Fitting a minibinder to the helices of a SHOCT domain protein

A surface that mixes oily and charged side chains poses a chemical dilemma. Covering the oily ones shields them from water, but covering a charge can strip away water that has to be replaced by a suitable partner. The target here, a SHOCT domain-containing protein from an unclassified Streptomyces, has such a surface, with valines and leucines set among arginines and acidic residues along its helices.

The target sequence is: MANFFMTGAAMLARHADEKLAQRKRESRRRAGAEGRRSAEAARRQSVNNTLDELRRKLTLGMIGRQEFDEAVASLGNQGLSPEGAASTPPPLQP

The starting design, a minibinder of 79 residues, is: SEIENLQIIAENIAEYLARDSGIRIEARVYRDKDGDIWARIRWRRNGRPTRYLRLRASSPSEIIRRVLEAVREILERLA

Here is the predicted structure of the unmutated complex.
Amino acid sequence: MANFFMTGAAMLARHADEKLAQRKRESRRRAGAEGRRSAEAARRQSVNNTLDELRRKLTLGMIGRQEFDEAVASLGNQGLSPEGAASTPPPLQP
Amino acid sequence: SEIENLQIIAENIAEYLARDSGIRIEARVYRDKDGDIWARIRWRRNGRPTRYLRLRASSPSEIIRRVLEAVREILERLA
């Protein structure tokens, strides 16, 4: 039966490492939450900008109601990228 | 997620179209356990009970199309 024990310095070093690891986990959680909120805000702004643009075109007679409705509906299939997307589903954005 | 994206779009449609109407239209998008996509539209005129409309679709673009049509119809009936 093997016995071992930690010295006082080894115990303090282990506690310091554990505390640092805990701070890193908390920081990652905070950054992740902030990133999600920022992504949501960007999506809301992109959708709002698209709706403003489409309504302006509709008012100016550049598109008809059917084109307007189709463009709005297609937002559900396409990403909310400000740069637009290809004819296929838009690429995923981080 | 896909549902969160649809929720954002539906909320923007409702807020954008109703912004000068004097009523508040709310939209929520969710998926049931069978995988169907639903939208619930809620609105209230001053002094009247809250009204509800539920929409169902099998695809993301269709639920957005139906939300747009429903919000437009609600607003047209108030005009």

All the structures and binding changes described here are computer predictions, not laboratory measurements.

The binder meets the target with two helices. The first runs past target residues R43, R44, V47, L51 and D52 and also reaches V72 and L75. The second lies against the target's stretch from R65 to G76. Each candidate is made by editing the reference, meaning the best design so far, and every edit is to the binder.

The first candidate, E11→Y in the first helix, is a poorer predicted binder than the starting design. The glutamate forms a salt bridge, a pairing of opposite charges, with target R44, whereas the tyrosine finds no lasting partner. Either the missing charge or the bulky new ring could be responsible, and this candidate alone cannot separate the two. The edit is dropped.

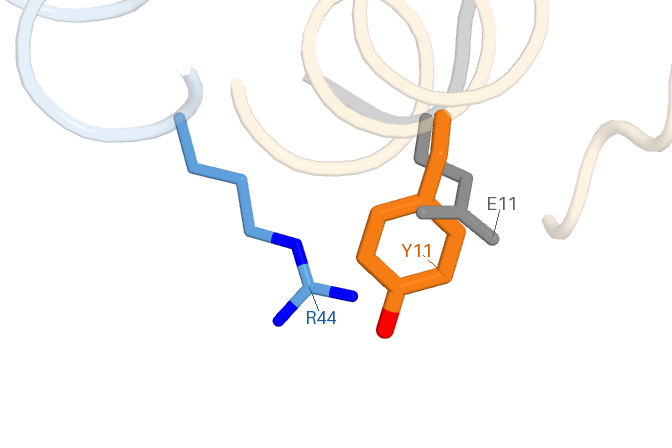
E11→Y beside target R44, with the old side chain in gray, the new one in orange and the target residue in blue. Here and below, any dashes link polar atoms that lie close in one sampled model; the text goes by what most predictions agree on, which may be fewer bonds.

I37→Y, in the binder's second strand, leaves predicted affinity about where it was. Neither the isoleucine nor the tyrosine stays in touch with the target, so the added ring and hydroxyl presumably have nothing there to act on. The starting design remains the reference.

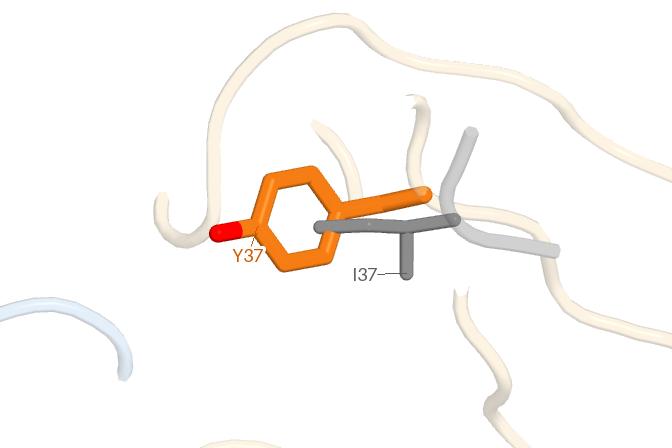
I37→Y, with no target residue near enough to be drawn.

S61→F, in the second helix, is expected to enhance affinity. The small serine touches only target A73, while the phenylalanine spreads across E70, A73 and S74. Binder R65 gives up its own contact with A73. A plausible reading is that a larger side chain covers more of the target helix, where the short alanine and serine leave room for it. This candidate becomes the reference.

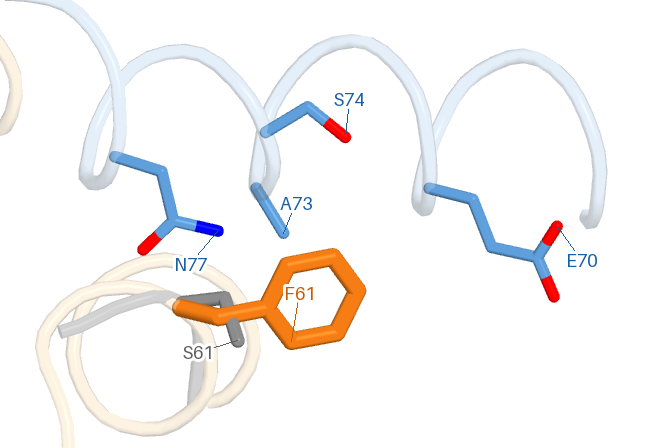
S61→F with target E70, A73, S74 and N77.

E2→R, at the start of the first helix, is expected to reduce affinity. In the reference, the glutamate rests against target L80, and the arginine does not keep that contact. A close approach between two negative charges, binder E4 and target E40, also disappears, which ought to help if anything. The lost contact with L80 is therefore the likelier cause, and E2 stays.

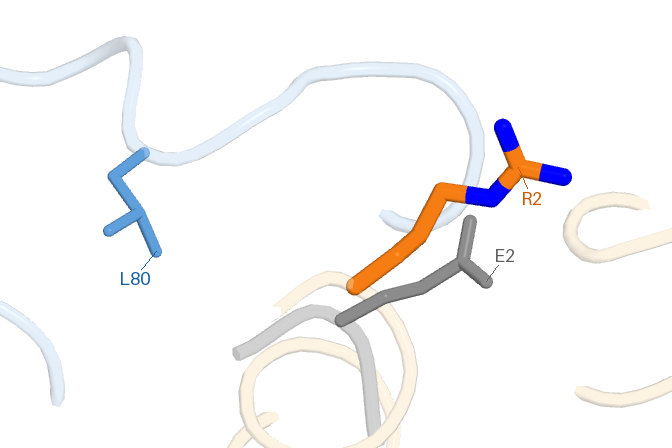
E2→R with target L80.

With N12→T, in the first helix, the design is a better predicted binder. Asparagine touches target V47, and threonine touches both V47 and N48. Nearby, binder I13 gains target L51, while binder Y16 leaves target R55. Threonine carries a methyl group and a hydroxyl, which may suit a spot between an oily valine and a polar asparagine. The edit is kept, so the reference now holds S61→F + N12→T.

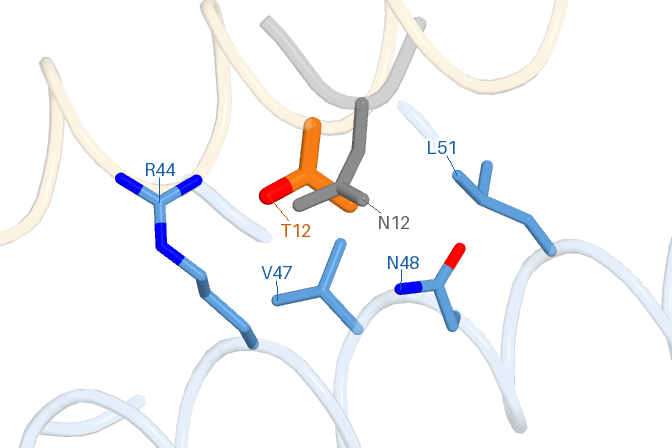
N12→T with target R44, V47, N48 and L51.

E2→R, made again on this new reference, has no clear effect on predicted affinity. This time the glutamate has no stable contact to lose, and the arginine makes none. Binder N5 loses a hydrogen bond to target R43 without evident cost. The contrast suggests that the earlier penalty depended on E2 reaching target L80, and it shows how one edit can fare differently in two backgrounds. The reference is unchanged.

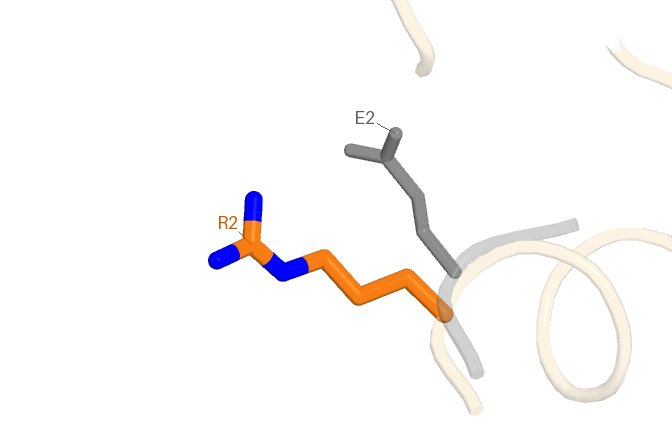
E2→R, with no target residue within drawing range.

F61→E gives about as good a predicted binder as the reference. Phenylalanine in the current reference lies against target A73 and S74. Glutamate keeps both contacts and adds a hydrogen bond to target N77. An aromatic ring thus seems unnecessary here, perhaps because the glutamate's carbon stem provides similar cover while its tip finds a polar partner. With no clear gain, F61 is retained.

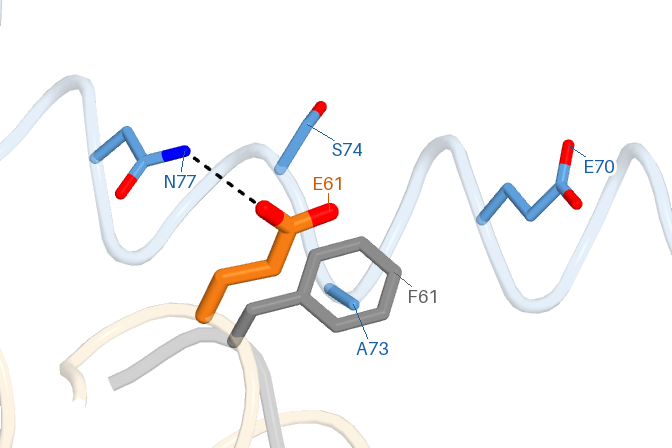
F61→E with target E70, A73, S74 and N77.

For E11→D, predicted affinity holds steady. Aspartate is one carbon shorter than glutamate, yet it still forms the salt bridge with target R44 and also nestles against that residue. Keeping the same charge and the same partner fits the even result, and the reference keeps its glutamate.

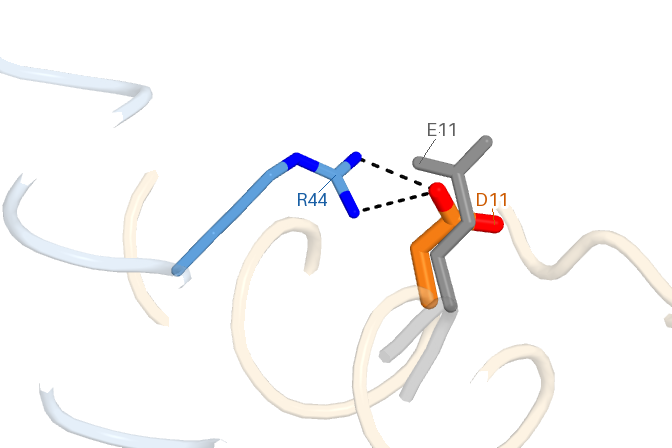
E11→D with target R44.

E11→N is expected neither to enhance nor to reduce affinity, and it is not adopted. The neutral asparagine loses the salt bridge with target R44 and makes no lasting contact of its own. Elsewhere, binder N5 gains a hydrogen bond to the backbone of target G79, which might offer some compensation. The bridge looks dispensable, so its loss alone is a weak explanation for the tyrosine result.

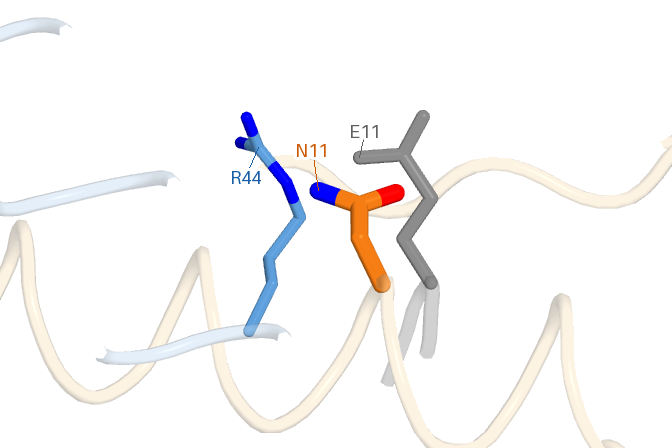
E11→N with target R44.

R72→T, in the second helix, makes little difference to predicted binding. The arginine has mixed company: it forms a salt bridge with target D69, but also presses against the positively charged target R65. Threonine trades both for a hydrogen bond to that same target arginine. Removing an attraction together with a repulsion may leave the balance nearly unchanged. R72 stays in the reference.

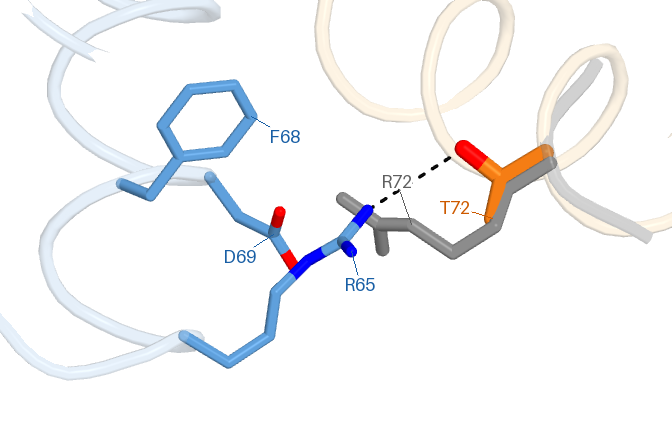
R72→T with target R65, F68 and D69.

I64→N, also in the second helix, is expected to reduce affinity sharply. Isoleucine sits snugly against target V72 and A73, while asparagine only grazes A73. The disturbance spreads, as binder I13, P60 and F61 lose their respective contacts with target L51, G76 and A73. New contacts appear, including a salt bridge from binder E76 to target R65, but do not make up the loss.

The likely lesson is that I64 anchors the helix on a nonpolar patch. An amide needs hydrogen bond partners, and valine and alanine side chains offer none. The edit is discarded.

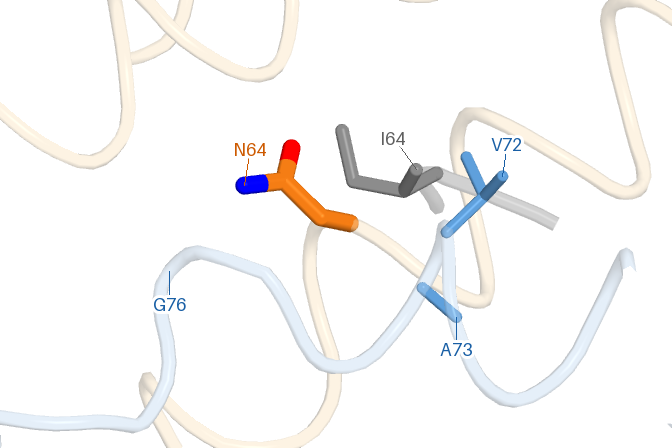
I64→N with target V72, A73 and G76.

After F61→M, predicted affinity is much the same, and the reference stands. The flexible methionine keeps target A73 but lets go of S74, and binder L68 loses touch with target F68. Serine also touched only A73, so the contacts do not fully explain the preferences at position 61. What phenylalanine, glutamate and methionine share is greater size than serine, which may let them cover A73 more completely.

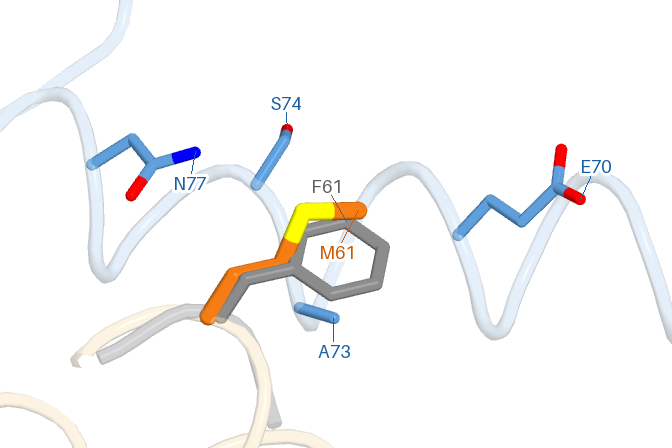
F61→M with target E70, A73, S74 and N77.

E15→Q, in the first helix, is neither a better nor a poorer predicted binder. The glutamate only brushes target R44, and the similarly shaped but uncharged glutamine has no regular contact. A charge so loosely engaged probably contributes little. This edit is not carried forward.

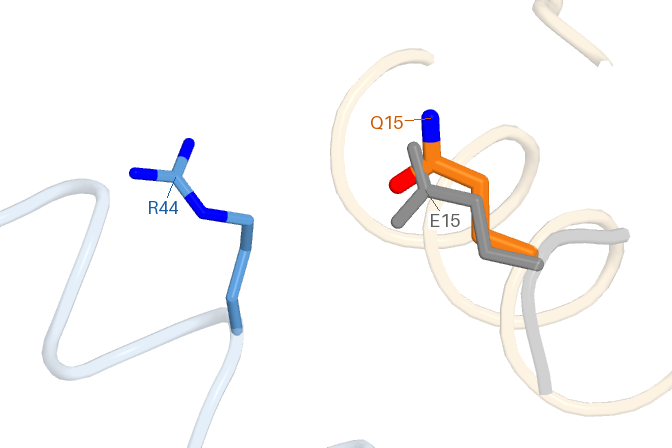
E15→Q with target R44.

I8→K, in the first helix, makes a poorer predicted binder. The isoleucine lies among target E40, R43 and R44. Lysine keeps E40 and R43 but loses R44, and binder I13 slips off target L51. Charged residues have hydrocarbon stems, which a compact oily side chain can lean on. Lysine probably fits those stems less well, and it brings a positive charge near two arginines. The reference keeps I8.

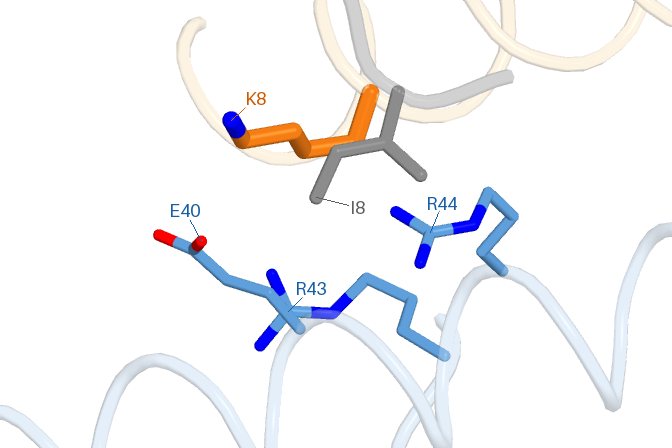
I8→K with target E40, R43 and R44.

I8→Y is likewise expected to reduce affinity. Tyrosine holds on to target R43 alone, losing E40 and R44, and the salt bridge from binder E11 to target R44 breaks. Since an uncharged replacement also does worse, charge cannot be the whole story at position 8. Both replacements lose R44, which points to the fit of isoleucine's short, branched shape. Again I8 stays.

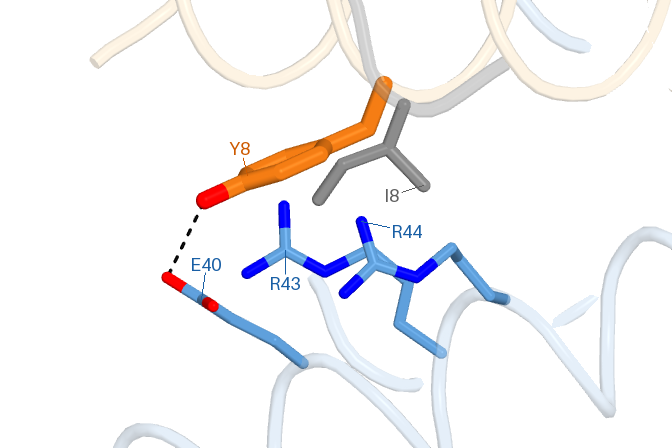
I8→Y with target E40, R43 and R44.

R72→N comes out level with the reference in predicted affinity and is set aside. The shorter, neutral asparagine only skims target R65 and D69, giving up the salt bridge along with the clash of positive charges. Like the threonine result, this suggests that the arginine brings little net benefit.

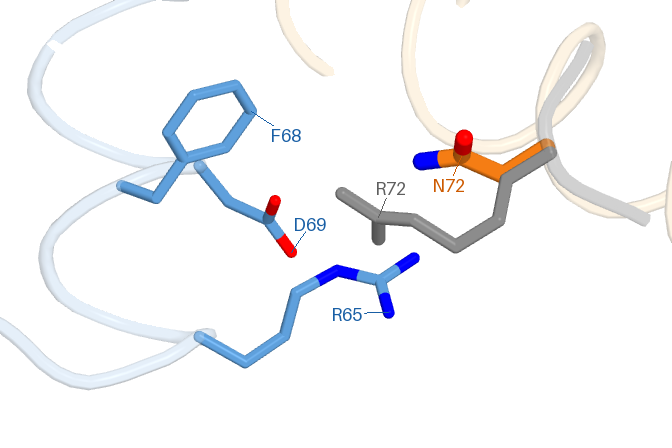
R72→N with target R65, F68 and D69.

With R19→N, in the first helix, no real change in affinity is expected, and the reference stays. Neither the reference's arginine nor the new asparagine holds a stable contact with the target. Binder I13 loses target L51 here without apparent penalty, a reason not to credit that contact alone for the gain from N12→T.

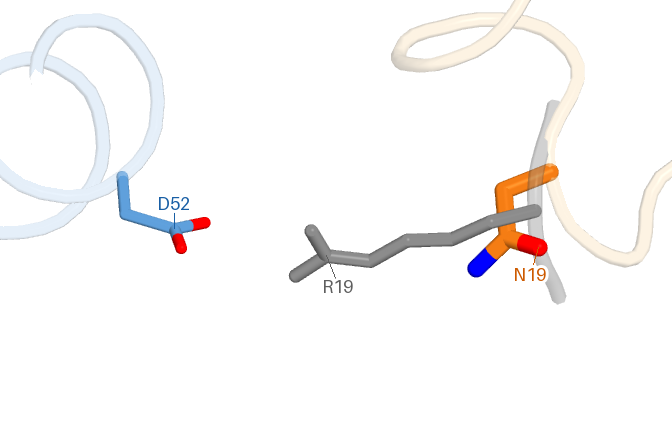
R19→N with target D52.

E11→L leaves predicted binding essentially unaltered and is not kept. Leucine gives up the salt bridge with target R44 and finds no substitute, while binder N5 comes to rest against target G79. Position 11 therefore accepts acidic, neutral polar and oily residues. Tyrosine's bulk may be what sets it apart, although the contacts do not show how.

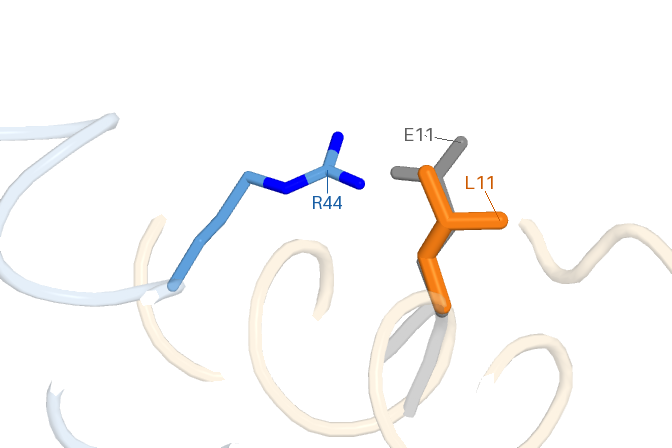
E11→L with target R44.

The best design overall carries S61→F + N12→T. It is a better predicted binder than the starting design, and its interface is modelled with confidence.

Its sequence is: SEIENLQIIAETIAEYLARDSGIRIEARVYRDKDGDIWARIRWRRNGRPTRYLRLRASSPFEIIRRVLEAVREILERLA

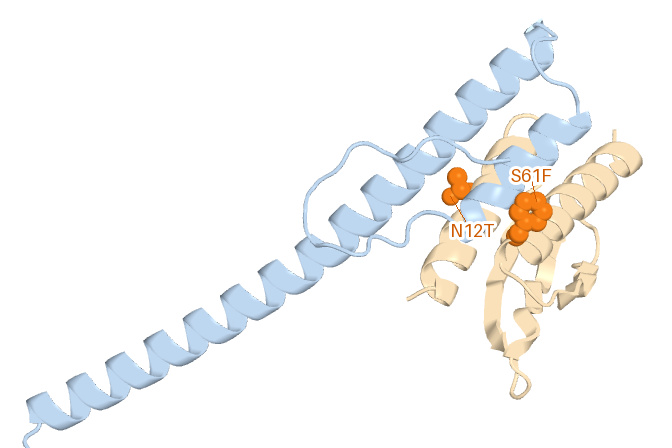
The final complex, with the target in pale blue, the binder in pale orange and the side chains from S61→F + N12→T as orange spheres.

Against this target, the predictions favor a branched, oily side chain on each binder helix: I64 against target V72 and A73, and I8 among target E40, R43 and R44. Around them, binder I9, I13 and L68 cover target L75, L51, V72 and F68, and binder Y16 forms a hydrogen bond to target D52, though no edit tests these positions. Threonine is preferred to asparagine at binder position 12, beside target V47 and N48. Position 61, over target A73, appears to want something larger than serine, with phenylalanine, methionine and glutamate doing about equally well.

The salt bridges from binder positions 11 and 72 can each be given up with little predicted cost. What the predictions disfavor is tyrosine at position 11, lysine or tyrosine at position 8, arginine at position 2 where it costs a contact with target L80, and above all a polar residue such as asparagine in place of I64.